Reshaping a minibinder against HypA

A phenylalanine ring stands on one helix of the bacterial hydrogenase maturation factor HypA, with alanine, cysteine, leucine and glutamate side chains nearby. This patch is the site for an 82-residue helical minibinder. Every structure and binding outcome described here is computed, not measured.

The target sequence is: MHELALIESLVESVEAGVGGQRVAAVRLEVGRLTAVDPGALQFCFELCVAGTCLEGARLEIREVPGRALCRHCGAEVDVEATSALCPCGAAELQVISGEELRLKEVEVA

The starting binder sequence is: SLMNMSLAELIEMLKELMKEMIEEFGENIDKKLFALMQKLLAMMKANEDPSDDELEFYLALIEKMKRKFKKLVKEKRAKEAQ

Predicted complex (target, then binder):
Amino acid sequence: MHELALIESLVESVEAGVGGQRVAAVRLEVGRLTAVDPGALQFCFELCVAGTCLEGARLEIREVPGRALCRHCGAEVDVEATSALCPCGAAELQVISGEELRLKEVEVA
Amino acid sequence: SLMNMSLAELIEMLKELMKEMIEEFGENIDKKLFALMQKLLAMMKANEDPSDDELEFYLALIEKMKRKFKKLVKEKRAKEAQ
């Protein structure tokens, strides 16, 4: 689990970017294929922001579903894991979404 | 490794930290930090078969909480020395 290190890095980056301004919200996109737990991110965020300009800020997480393009049949399919199979039986899937770990927006107060 | 701590050992480590925090601060305890410690304790007690990754995560959280506690103690003692 990398959630604490992710949030520590996130908080550092946001602090550097806002130059001491108070932060109201931080918005993340997190792909379902990352295996990152949103609940763990929320806990780590609450722990890390105390005593910073992010104190009291909301962490808003958007989960992005896993999708892949089958290189055998050309279908775009939902996937639950990077090791998934296409309904056609092929394993040649190119993941096109669901691996995101992205800071989308910082809302200053 | 030195990280072969069991869940039971991590629970005791957190309980000891919470006890130290109560002894140091009493009613002036940092309520948010203490509430997070209580949340973590409940999470660990509810996890009956944690993975090695989960145990490492719990240890990392406890270590961060310990650093925050030590910073609070240092600030308190610096203020008392004025």

The ring is the target's Phe43. At the start, the binder's second helix meets it with Leu36, Lys39 and Met43, and the third with Leu61 and Met65. The binder's Phe57 and Lys68 lie toward opposite ends of the patch, while its Lys32 and Lys64 form salt bridges with the target's Glu55 and Glu8. Each candidate carries substitutions in the binder and is compared with the working design, the best so far.

The first candidate has tryptophan in place of Lys39, which decreases the binder's predicted affinity. Lysine lies against the target's Phe43, presumably through its hydrocarbon stem, and tryptophan reaches the same ring without finding a new partner. The loss may reflect awkward bulk, or removal of a positive charge near the target's Glu46.

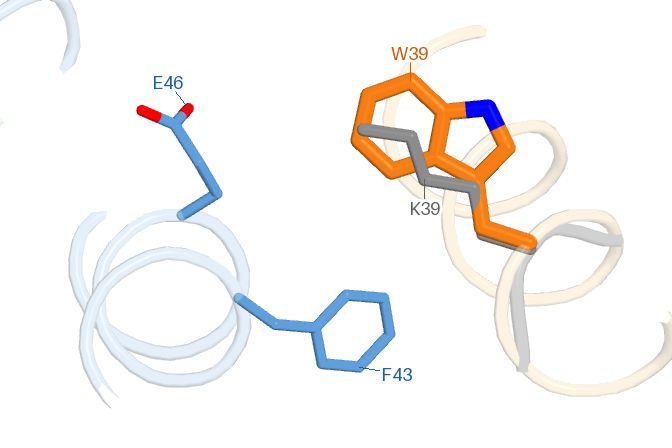
Tryptophan in place of Lys39 beside the target's Phe43 and Glu46, with the old side chain gray, the new one orange and target residues blue. Each close-up shows one of several predicted models, with close polar atoms joined by dashes; a bond that most other predictions lack is treated as absent in the text.

Asparagine in place of Lys32, together with phenylalanine in place of Met65, hurts modelled binding. The short, neutral asparagine gives up the salt bridge to the target's Glu55, while phenylalanine keeps methionine's contacts with the target's Phe43 and Leu47. The binder gains a salt bridge from Arg67 to the target's Glu8 and a hydrogen bond from Lys68 to the backbone of the target's Ala50, but these apparently do not compensate. Either substitution could be responsible.

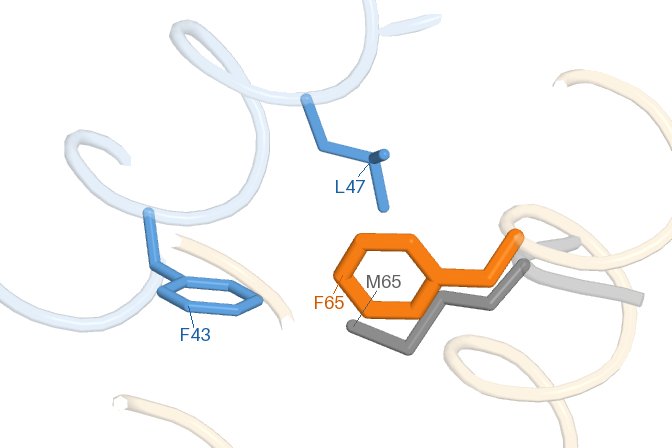
Phenylalanine in place of Met65, with the target's Phe43 and Leu47.

With histidine in place of Arg67, the binder should bind about as avidly as the working design. This third-helix arginine only grazes the target's Glu8, and histidine makes no lasting contact, so there seems to be little to lose.

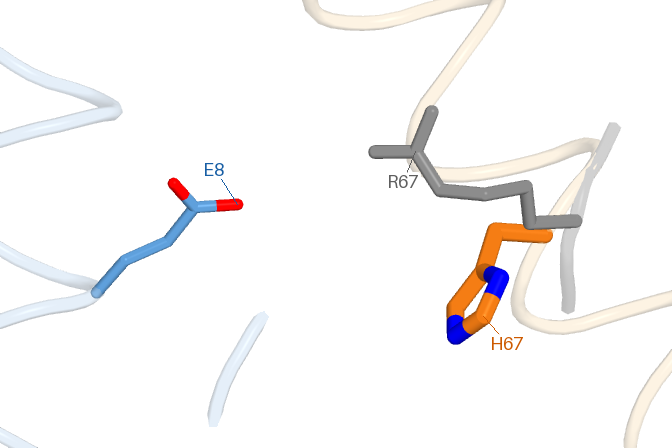
Histidine in place of Arg67, with the target's Glu8.

The predicted interaction suffers with tryptophan in place of Lys68. Lysine rests on the target's Leu47 and donates a hydrogen bond to its backbone. Tryptophan loses that bond, although it touches the target's Leu47 and Ala50, and the binder's Leu40 now meets the target's Phe43. A broad, rigid ring may fit poorly at this edge of the site.

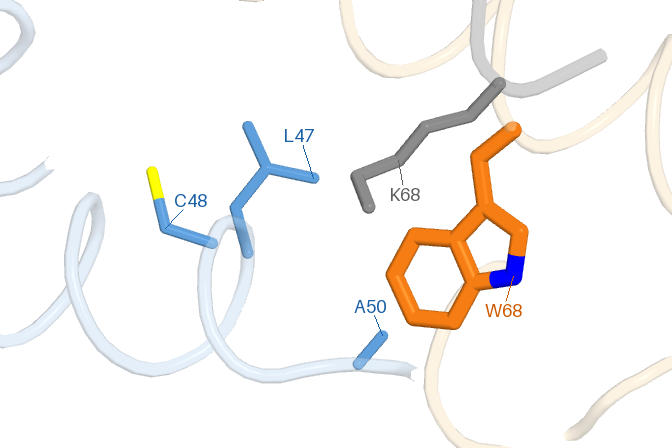
Tryptophan in place of Lys68, with the target's Leu47, Cys48 and Ala50.

Valine in place of Leu61 is predicted to be beneficial. Leucine spans the target's Leu4 and Phe43, whereas valine, one carbon smaller, retains only Phe43. Elsewhere the binder's Phe57 leaves the target's Met1, and the binder's Leu40 comes against Phe43. The smaller side chain may let the helices settle more comfortably around the ring. This candidate becomes the working design.

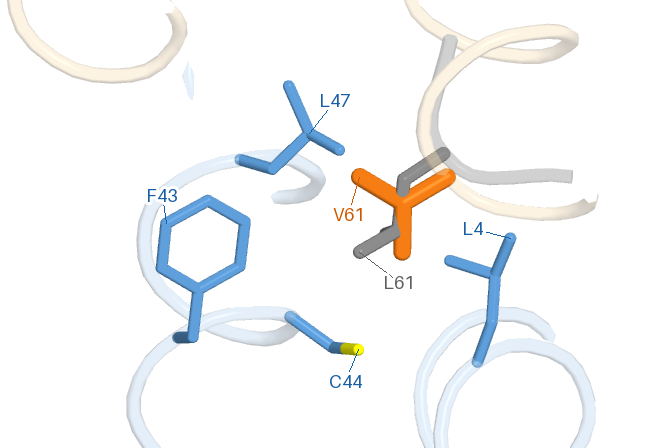
Valine in place of Leu61, with the target's Leu4, Phe43, Cys44 and Leu47.

Leucine in place of Met65, combined with arginine in place of Lys68, lowers the computed affinity. Methionine reaches both Phe43 and Leu47 of the target, but the shorter, branched leucine keeps only Leu47. Arginine merely brushes the target's Leu47 and Ala50, where lysine sat firmly on Leu47. Both changes thin the packing, and their effects cannot be separated.

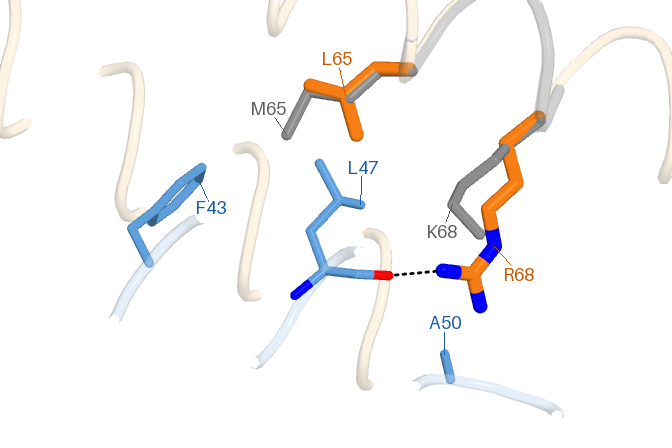
Leucine in place of Met65 and arginine in place of Lys68, with the target's Phe43, Leu47 and Ala50.

Alanine in place of Leu36, with isoleucine in place of Glu56, badly hurts predicted binding. The complex can no longer be modelled reliably, so the new contacts are unknown. Leu36 had covered the target's Phe43, Glu46 and Leu47, which alanine's methyl group could hardly do, while Glu56 had no regular partner. That makes the loss of leucine the likelier cause, though it is not tested alone.

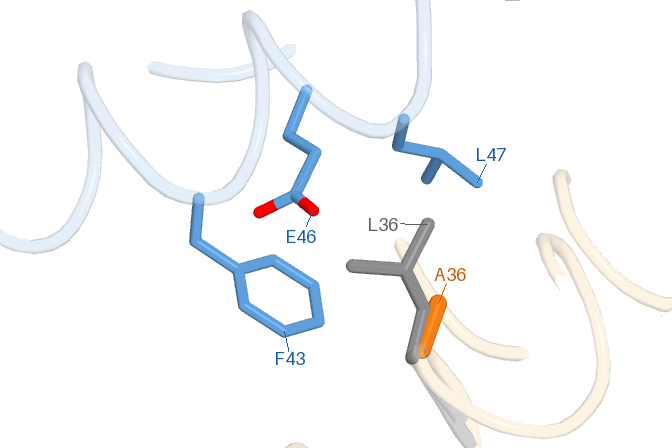
Alanine in place of Leu36, laid onto the earlier design's pose, with the target's Phe43, Glu46 and Leu47.

A binder with isoleucine in place of Leu33 and valine in place of Leu40 should bind far less avidly than the working design. No dependable binding arrangement emerges. Leu33 had only skimmed the target's Leu47, but Leu40 had rested on the target's Phe43. Both replacements branch close to the backbone, a shape that helices accommodate less readily, and valine also has less reach.

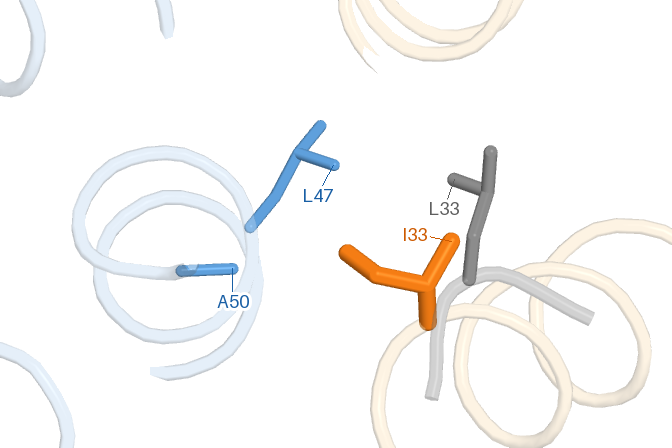
Isoleucine in place of Leu33, with the target's Leu47 and Ala50.

The modelled interaction suffers severely with proline in place of Ile22. This first-helix residue makes no sustained contact with the target, yet the binder's placement becomes uncertain. Proline cannot donate the backbone hydrogen bond that a helix needs, so it probably disturbs the fold supporting the binding face.

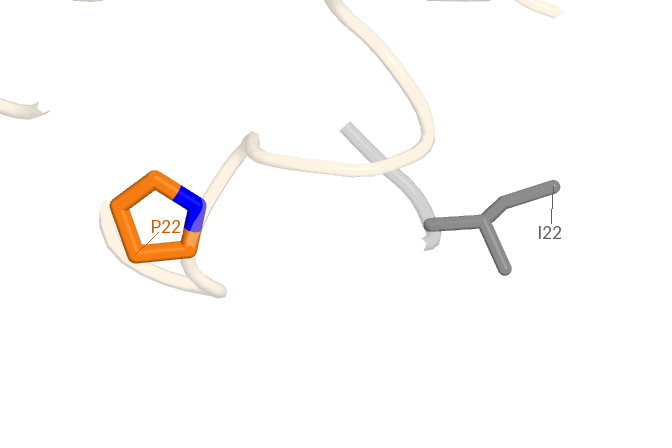
Proline in place of Ile22, laid onto the earlier design's pose, with no target residue close enough to draw.

Isoleucine in place of Leu36, paired with valine in place of Leu40, is predicted to be strongly detrimental. Both leucines had pressed on the target's Phe43, and the variant finds no convincing position on the target. The replacements are still hydrophobic, which suggests that shape matters too. Valine at position 40 is shared with the earlier Leu33 candidate, making it a suspect without isolating it.

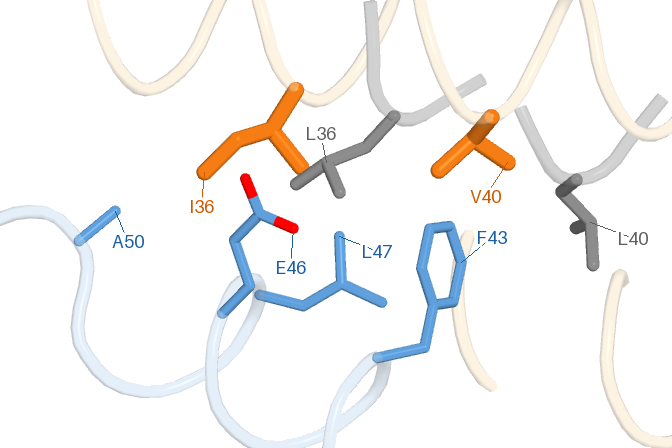
Isoleucine in place of Leu36 and valine in place of Leu40, with the target's Phe43, Glu46, Leu47 and Ala50.

Aspartate in place of Glu56 leaves the predicted affinity essentially unaltered. The substitution shortens a third-helix side chain while keeping its negative charge, and neither version engages the target consistently.

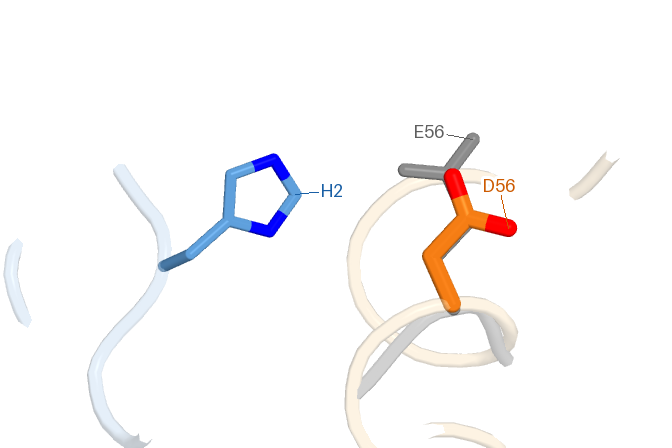
Aspartate in place of Glu56, with the target's His2.

Glutamate in place of Asp53 neither clearly helps nor hurts computed binding. Aspartate, early in the third helix, has no stable partner on the target. The longer glutamate just reaches the target's Met1, apparently too lightly to matter.

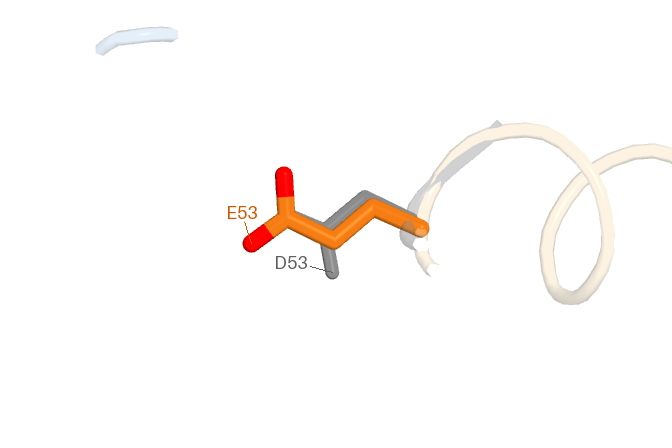
Glutamate in place of Asp53, with no target residue close enough to draw.

With tyrosine in place of Leu40, the binder is expected to bind much less avidly than the working design. Leucine had fitted against the target's Phe43, and with tyrosine no trustworthy complex is obtained. A large ring with a polar hydroxyl probably cannot fit the same space. As a lone substitution, it shows that this position is sensitive in its own right.

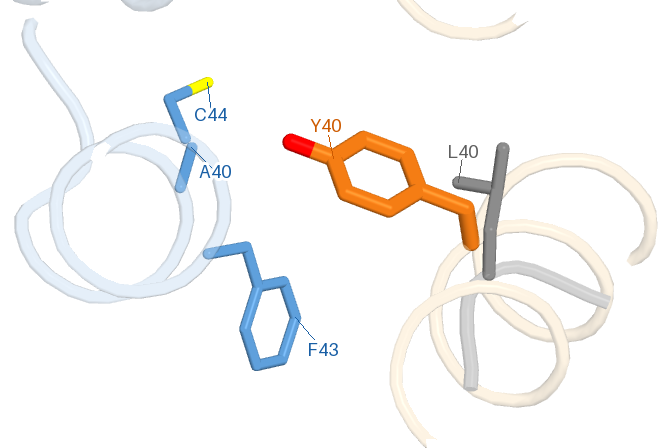
Tyrosine in place of Leu40, with the target's Ala40, Phe43 and Cys44.

The predicted interaction suffers greatly with alanine in place of Phe57. The binder's ring had lain over the target's Ala40 and Cys44, small residues that leave room for a large partner. Without it the binder cannot be placed with confidence, plausibly because alanine leaves this nonpolar surface uncovered.

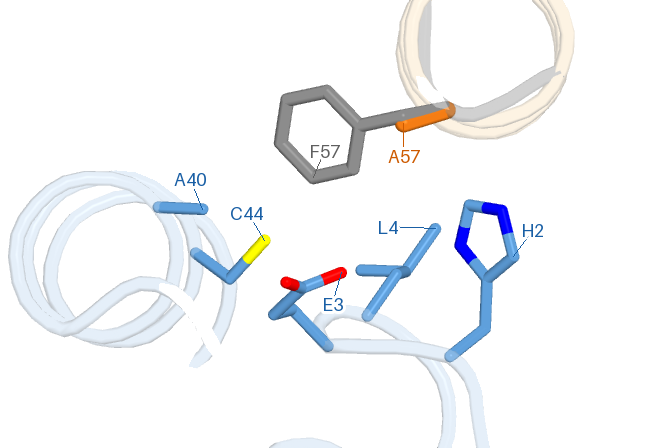
Alanine in place of Phe57, laid onto the earlier design's pose, with the target's His2, Glu3, Leu4, Ala40 and Cys44.

Methionine in place of Leu40, along with tyrosine in place of Phe57, is detrimental to modelled binding. Methionine still meets the target's Phe43, and tyrosine still covers the target's Ala40 and Cys44, but the binder's Val61 loses touch with Phe43. Either enlarged reach could be nudging the helices out of a snug fit.

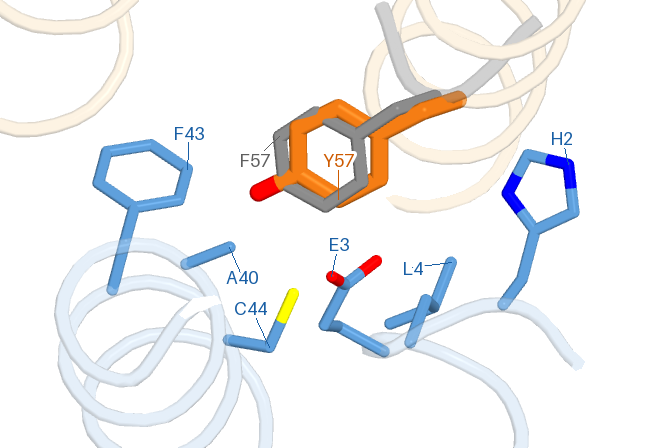
Tyrosine in place of Phe57, with the target's His2, Glu3, Leu4, Ala40, Phe43 and Cys44.

Valine in place of Lys68 makes little difference to the predicted affinity. In the working design, lysine leans on the target's Leu47 but no longer makes the starting design's backbone hydrogen bond. Valine falls short of the target, which suggests that lysine contributes little overall here.

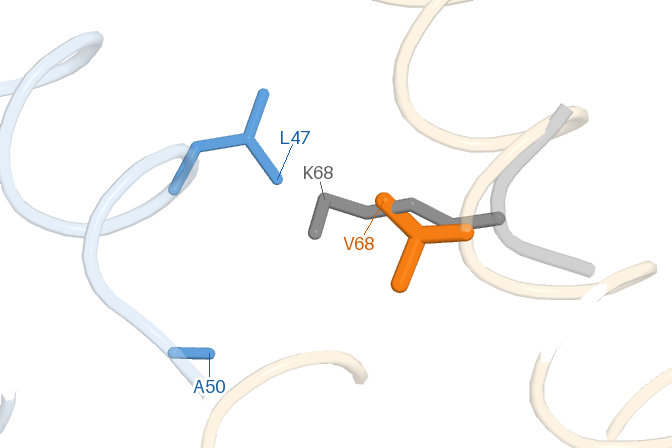
Valine in place of Lys68, with the target's Leu47 and Ala50.

Leucine in place of Glu56 neither helps nor hurts predicted binding appreciably. Unlike glutamate, it settles against the target's Met1. That residue belongs to a terminal loop, which may be too mobile to reward an extra hydrophobic contact.

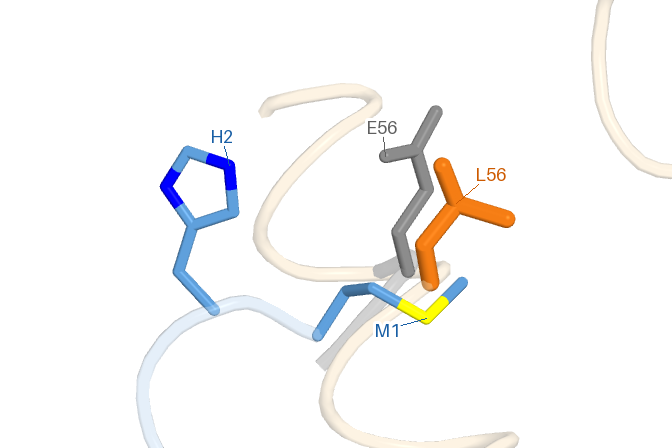
Leucine in place of Glu56, with the target's Met1 and His2.

A binder with glutamine in place of Glu63 and methionine in place of Lys68 should bind more avidly than the working design. Position 63 loses a negative charge and stays clear of the target. Methionine lies on the target's Leu47 as lysine did, offering a slim, flexible chain without a charged tip. That plausibly suits a leucine surface, and fits the lack of gain from short valine or bulky tryptophan, but the credit belongs to the pair. Both substitutions enter the working design.

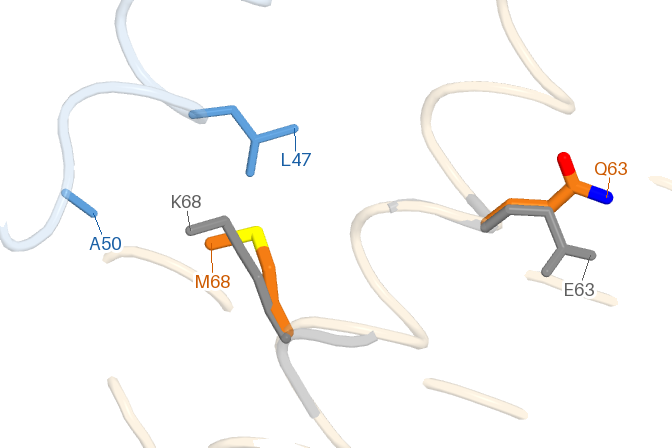
Methionine in place of Lys68, accompanied by glutamine in place of Glu63, with the target's Leu47 and Ala50.

The computed interaction is largely unaffected by asparagine in place of Leu2 together with alanine in place of Ile29. Both positions lie in binder loops and stay off the target before and after. The binder's Phe57 loses a contact with the target's Glu3, at no evident cost, and the working design is retained.

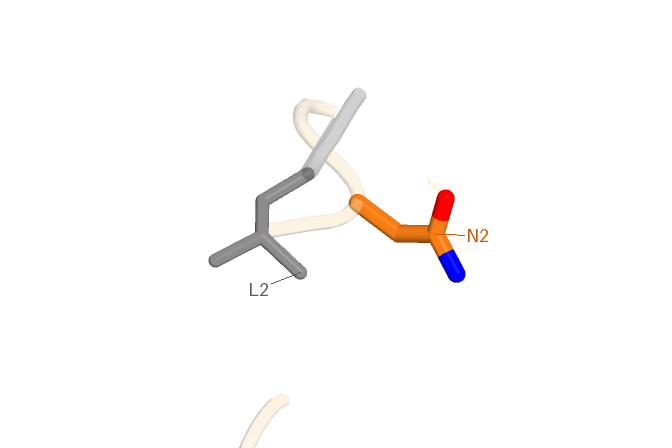
Asparagine in place of Leu2, with no target residue close enough to draw.

The best design overall carries valine in place of Leu61, glutamine in place of Glu63 and methionine in place of Lys68. It is predicted to bind better than the starting design, with a confidently modelled interface.

Its sequence is: SLMNMSLAELIEMLKELMKEMIEEFGENIDKKLFALMQKLLAMMKANEDPSDDELEFYLAVIQKMKRMFKKLVKEKRAKEAQ

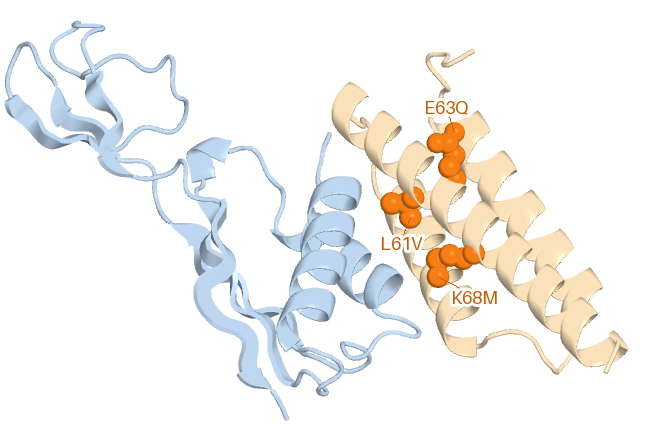
The final complex, with the target pale blue, the binder pale orange and the side chains that differ from the start as orange spheres.

The predictions favor a closely fitted, mostly nonpolar collar around the target's Phe43. On the binder, that means leucines at 36 and 40, a compact valine at 61, methionines at 43 and 65, and the stem of Lys39. The binder's Phe57 supplies a ring over the target's Ala40 and Cys44, while its Leu36, Met65 and Met68 cover the target's Leu47. The favored design also keeps lysines at 32 and 64 to pair with the target's Glu55 and Glu8, though neither is tested alone.

The predictions disfavor tryptophan at binder positions 39 and 68, tyrosine at 40, alanine at 57 and proline within the first helix. Combinations that shorten or rebranch the leucines at 36 and 40 also fare poorly. Peripheral binder positions such as 53, 56 and 67 tolerate the changes tried but offer no gain. In these models, HypA rewards side chains sized to its hydrophobic patch more than added bulk or extra contacts at the rim.